# Editing a minibinder against an ESAT-6-like protein

The target is an ESAT-6-like protein with this sequence: MADEIRADYDQLEQVASRFANQAQEVQQMLQQVRSSMSRLRNDWIGRGSDAFFDEMEGEVLPATQRLQQALEEASRVTKDIVQIMQQAEEEASSPFRSSST

The starting binder is: MTREEKERMLEKAKAFARRHFPDVDPEILDEANEELEEAAEALYEAIGDSPVVTPDGFAALLIAANFLLIEQLLNQ

The two are predicted to dock like this:
């Protein structure tokens, strides 16, 4: 039982780390896309690109940013679950805390 | 997300590029599509089963990635 609980914590910590790494990768890509779009807008006059910029800024980039935020939130929630489980385990194994007022 | 949904979102990203970059050399778009297919498979394996990943979010991610791929190829 203790070994199974430790394995669950290790798996949850790995999941949280993967979400955080994925969120960071998406954030870096968003920054590169924004930089490339700024260069494209400044350097290319007369291209039929208003629809492209409207779709990127109005739909694509916001949806990508929501994905990045969801990955960060998933990491945070996963870490919170680990802390809740660890605290519950400590309280179950610490009778002295029940006498505190 | 299902693999069927992943394939549909990949096709949306390819269609986005064809719609907005009609003047780009077709060979460059084909090369970007090949790289995007590899990237989409890797992304699907990494995050496709995650409950926080929606088809719309995945499509947006692929569209953003394909834009960078096309820009990199144009700047070679």

Every structure and every effect on binding described here is computed, not measured.

## Helices 1 and 3 around target Val60

The first mutant changes binder phenylalanine 16 to leucine, in helix 1. Should this edit be adopted, the target is predicted to be held more weakly than by the template, meaning the best design so far, which for now is the starting sequence.

The Phe16 ring lies against target Phe52, Glu55, Met56 and Val60, and leucine keeps only Phe52. The smaller side chain probably cannot span this mostly hydrophobic patch, and a new contact between binder Ala65 and target Met29 does not make up the difference. Phe16 stays.

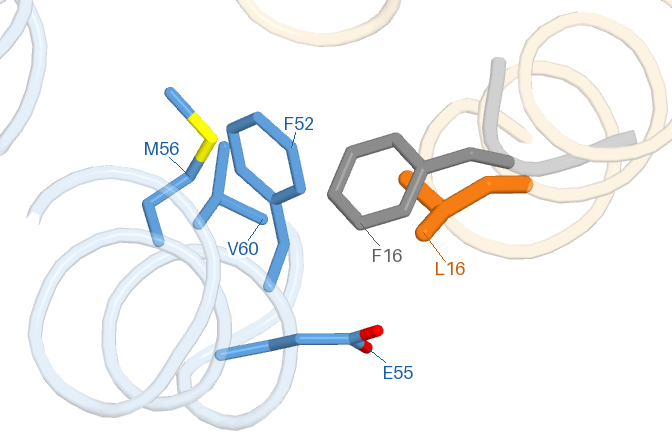
Binder phenylalanine 16 to leucine, with the old side chain in gray, the new one in orange, and target Phe52, Glu55, Met56 and Val60 in blue. The close-ups each come from a single predicted structure, whose polar contacts are dashed; the text goes by what most predictions agree on, which may be fewer bonds.

In helix 3, the next edit is alanine 60 to valine. Next to the template, this mutant is predicted to bind the target far worse.

Binder Ala60 nestles against target Val60 and Ala63 and makes a backbone hydrogen bond to target Thr64. With valine, the binder cannot be placed reliably on the target, so there are no new contacts to read. A reasonable inference is that the helices approach too closely here for a side chain that branches right beside the backbone. The template keeps alanine.

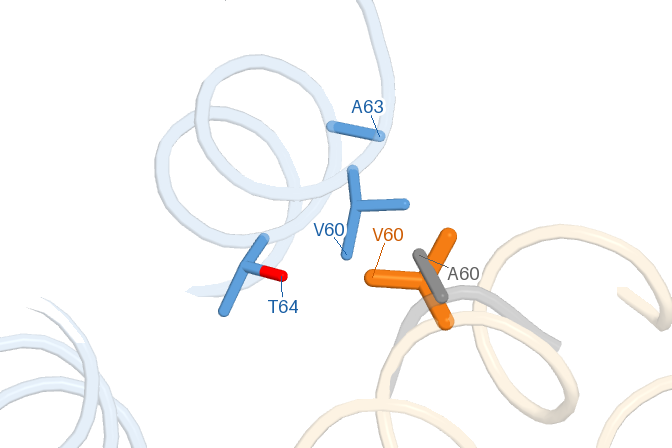
Binder alanine 60 to valine, with target Val60, Ala63 and Thr64.

A turn further along the binder comes isoleucine 63 to leucine. Once this edit is in the sequence, affinity is expected to be much lower, so it is dropped.

Both isomers touch target Val60. The mutant even adds a backbone hydrogen bond from binder Ala46 to target Arg18, and packing between binder Ala60 and target Thr64. The contacts therefore do not explain the loss, though the exact shape of isoleucine may matter.

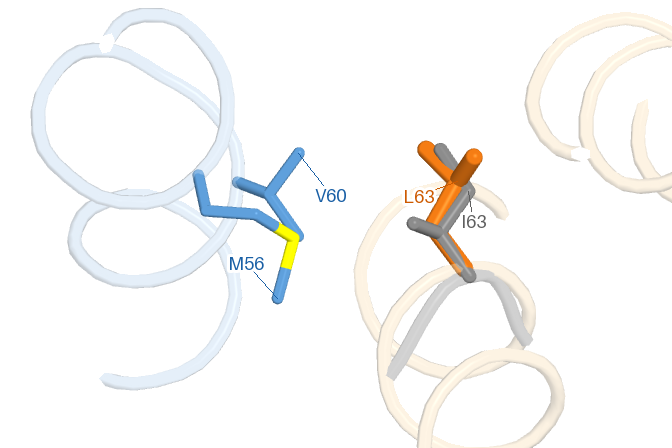
Binder isoleucine 63 to leucine, beside target Met56 and Val60.

## The later turns of helix 3

Following the edit of binder leucine 68 to methionine, the target is predicted to be bound worse than by the template. Either side chain rests on target Met29, Gln32 and Val33, so no lost partner accounts for the result. Methionine is more flexible and may pay more to settle into the same place. Leu68 is retained.

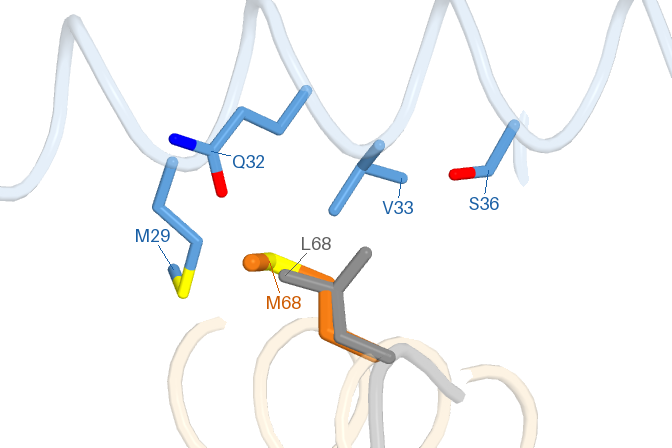
Binder leucine 68 to methionine, with target Met29, Gln32, Val33 and Ser36.

The neighboring edit is phenylalanine 67 to glutamine. The modelled interaction made by this mutant loses a great deal of strength against the template.

Binder Phe67 sits among target Val33, Ser36, Met37, Leu40 and Phe52, a largely nonpolar pocket well suited to an aromatic ring. Glutamine hydrogen bonds to Ser36 and still reaches Phe52, but gives up the aliphatic partners. The new polar bond appears to be poor compensation for that packing, and the edit is discarded.

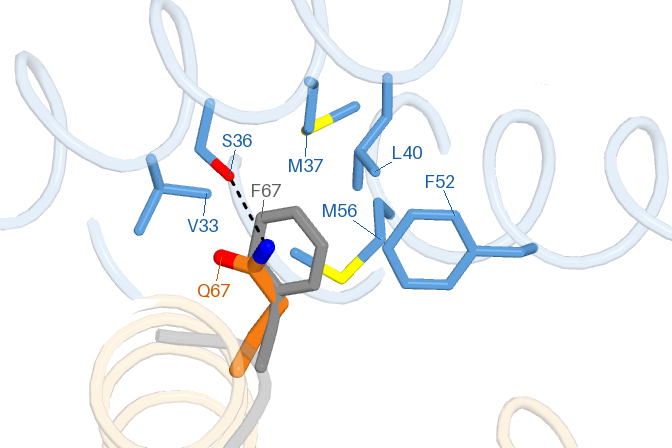
Binder phenylalanine 67 to glutamine, among target Val33, Ser36, Met37, Leu40, Phe52 and Met56.

## Helix 2 beside target Gln22

When the edit of binder isoleucine 47 to methionine is introduced, the predicted complex with the target is tighter. This helix 2 residue leans on target Gln22 both before and after, so the contacts alone give no reason for the gain. Perhaps the longer, unbranched chain fits more comfortably along the glutamine. Met47 becomes part of the template.

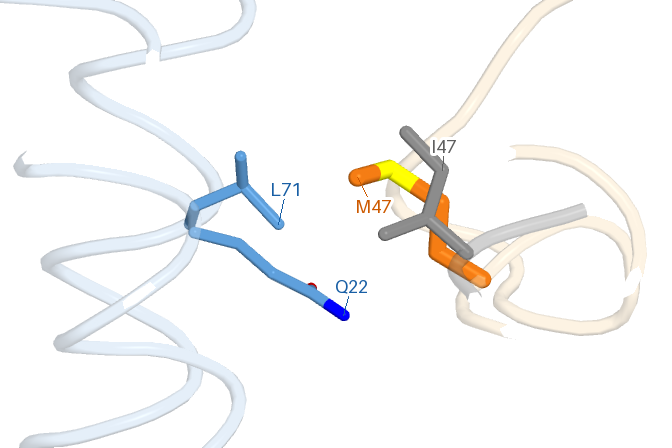
Binder isoleucine 47 to methionine, with target Gln22 and Leu71.

## Helix 3 around target Val33

On this new template, the next edit is leucine 68 to histidine. Should it be adopted, the binder is expected to hold the target more weakly.

Binder Leu68 now contacts target Gln32 and Val33. Histidine stays against Gln32 and hydrogen bonds to it, but loses Val33. Since methionine also falls short while keeping its partners, the position seems to prefer the shape of leucine as well as its nonpolar character. Leucine stays.

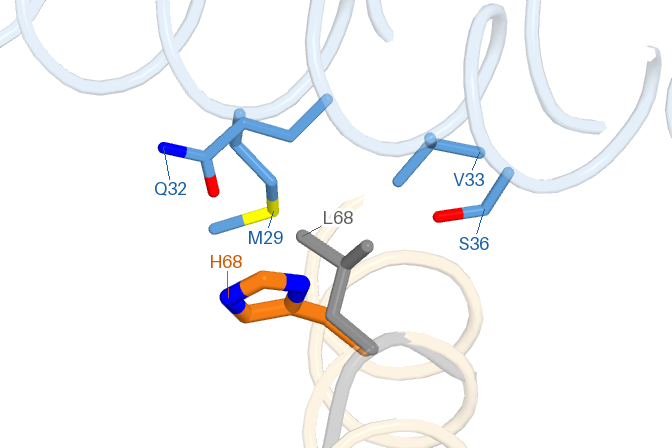
Binder leucine 68 to histidine, with target Met29, Gln32, Val33 and Ser36.

Another mutant takes binder phenylalanine 67 to lysine. Compared with the template, it is predicted to bind far worse, and it is set aside.

No trustworthy arrangement of the complex emerges, so the lysine's contacts are unknown. In the ring's place it would bring a charge among target Val33, Met37, Leu40 and Phe52. Together with the glutamine result, this suggests that the pocket needs hydrophobic bulk.

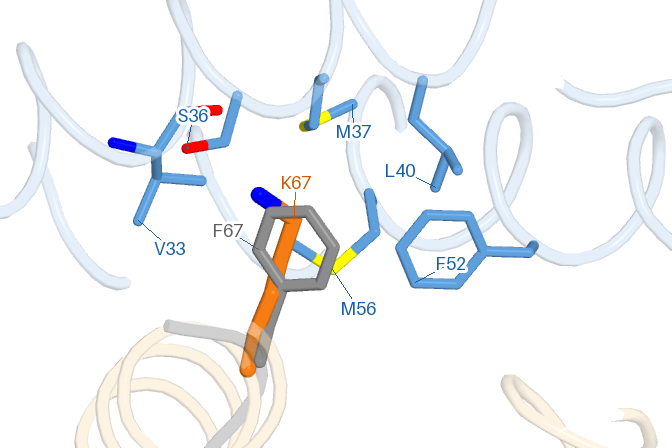
Binder phenylalanine 67 to lysine, laid onto the template's pose, with target Val33, Ser36, Met37, Leu40, Phe52 and Met56.

## The charges at target Glu55 and Arg39

Back in helix 1, the edit is arginine 19 to glutamine. Once it is in the sequence, computed affinity is lower. Binder Arg19 forms a salt bridge with target Glu55, whereas the shorter, neutral glutamine only grazes that residue. Losing the charge pair is the visible change, although one substitution cannot establish it as the cause. The template keeps Arg19.

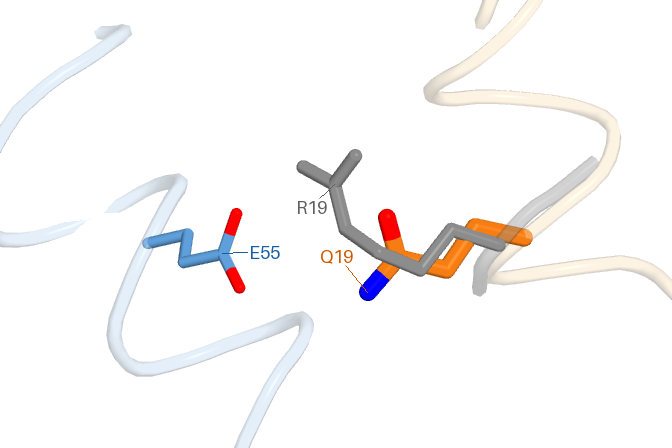
Binder arginine 19 to glutamine, opposite target Glu55.

Following the edit of glutamate 71 to lysine in helix 3, the target is expected to be bound less well than by the template.

Binder Glu71 lies against target Ser36, hydrogen bonds to it, and forms a salt bridge with target Arg39. Lysine loses all of this and merely brushes target Leu40. A positive side chain is presumably unwelcome beside the arginine, and the edit is not kept.

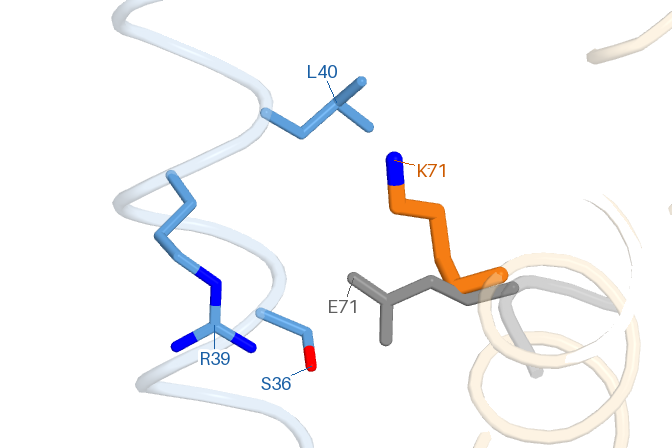
Binder glutamate 71 to lysine, with target Ser36, Arg39 and Leu40.

Next is binder arginine 19 to histidine. The predicted interaction made by this mutant keeps roughly the strength of the template.

The salt bridge to target Glu55 disappears, and histidine makes no lasting contact with the target. The bridge thus appears dispensable, and its loss alone cannot explain the glutamine result. The contacts leave the difference between these replacements unexplained. With no clear gain, Arg19 remains.

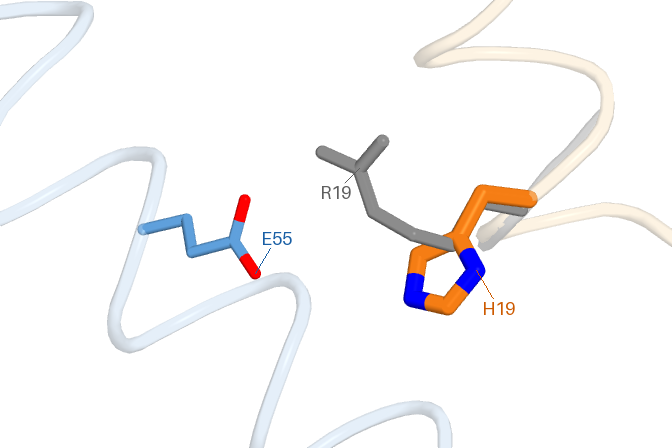
Binder arginine 19 to histidine, opposite target Glu55.

## Along the target helix from Gln22 to Val33

When the edit of alanine 46 to glutamate is introduced in helix 2, the modelled complex is tighter.

Binder Ala46 only skims target Arg18 and Gln22 in the template. Glu46 settles against Gln22 and makes a backbone hydrogen bond to it, while binder Ala65 picks up target Met29. The new carboxylate also lies near the like charge of target Glu25, but the closer fit apparently outweighs any repulsion. Glu46 joins Met47 in the template.

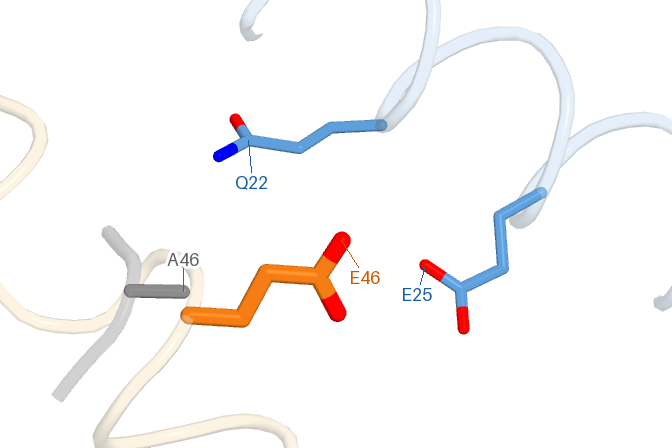
Binder alanine 46 to glutamate, with target Gln22 and Glu25.

In helix 3, the next mutant changes alanine 64 to leucine. Should this edit be adopted, the target is predicted to be held about equally tightly.

Binder Ala64 makes only glancing contact with target Met29, Val33 and Val60. Leucine packs against these and also reaches target Met56, Leu61 and Thr64. There is evidently room, but crowding or strain may offset the extra burial. More contacts need not mean a better design, and Ala64 stays.

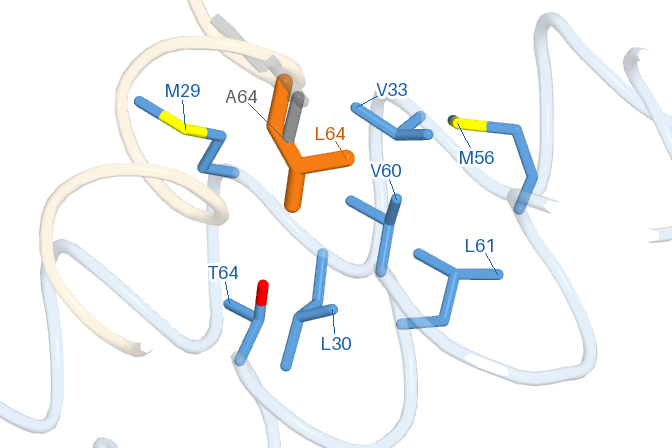
Binder alanine 64 to leucine, among target Met29, Leu30, Val33, Met56, Val60, Leu61 and Thr64.

## The loop and the ends of helix 3

The loop before helix 3 carries the edit of valine 52 to alanine. Next to the template, this mutant is predicted to bind about equally well. Alanine retains the valine's partners, target Ala70 and Leu71, which suggests that the extra methyl groups add little. The template is left as it is.

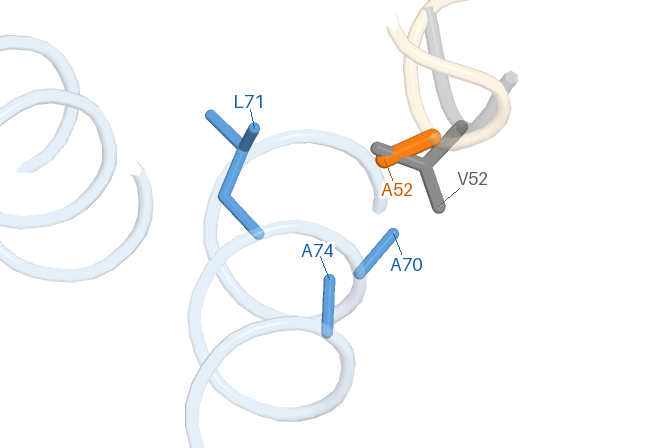
Binder valine 52 to alanine, with target Ala70, Leu71 and Ala74.

Near the end of helix 3 comes glutamine 72 to glutamate. Once this edit is in the binder, expected affinity is essentially unchanged. Neither residue engages the target in a sustained way, so the added charge probably has little to act on. Gln72 is kept.

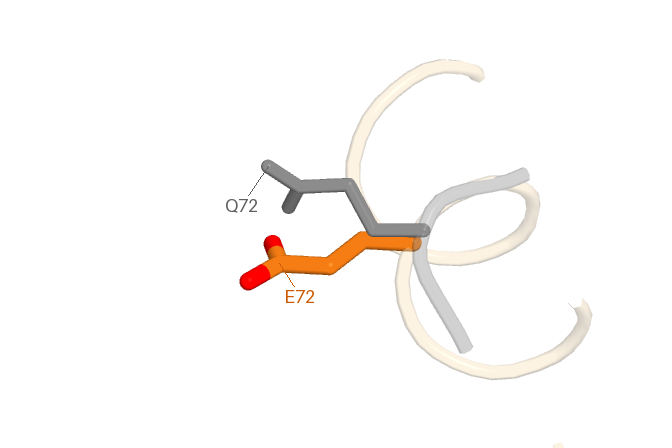
Binder glutamine 72 to glutamate, with no target residue close enough to draw.

Following the edit of aspartate 56 to glutamate, at the other end of that helix, the target is predicted to be bound about as well as by the template. The side chain grows by a methylene group and keeps its charge, and neither version finds a stable partner on the target. Asp56 stays.

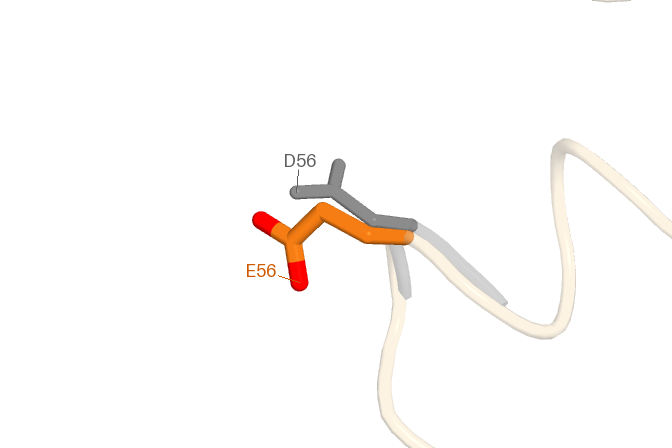
Binder aspartate 56 to glutamate, with no target residue near enough to show.

## What this target wants from a binder

The best design overall carries isoleucine 47 to methionine and alanine 46 to glutamate. It is predicted to bind far better than the start, and its interface is modelled with confidence.

Its sequence is: MTREEKERMLEKAKAFARRHFPDVDPEILDEANEELEEAAEALYEEMGDSPVVTPDGFAALLIAANFLLIEQLLNQ

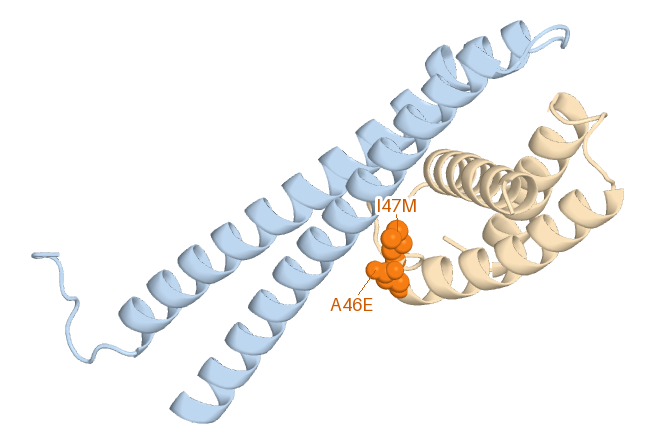
The whole final complex, with the target in pale blue, the binder in pale orange, and the changed side chains, Glu46 and Met47, as orange spheres.

The predictions favor a closely fitted hydrophobic face on binder helix 3. It needs aromatic Phe67 in the pocket between target Val33, Leu40 and Phe52, small Ala60 at the close approach to target Val60 and Ala63, and the particular shapes of binder Ile63 and Leu68. From helix 1, Phe16 supplies another broad ring over target Phe52 and Met56. Binder His20, Phe21, Val53, Leu61 and Ala65 also contact the target, but their preferences are untested.

Around that core, the predictions favor acidic Glu71 facing target Ser36 and Arg39, and Glu46 and Met47 against target Gln22, where both gains arise. The binder tolerates histidine at 19, alanine at 52, leucine at 64 and glutamate at 56 or 72, without clear benefit.

The binder edits to avoid most are glutamine or lysine at 67, valine at 60 and leucine at 63. The predictions also disfavor leucine at 16, glutamine at 19, methionine or histidine at 68, and charge reversal at 71. In the core, they favor keeping nonpolar packing over trading it for a hydrogen bond, and even a conservative swap can be costly.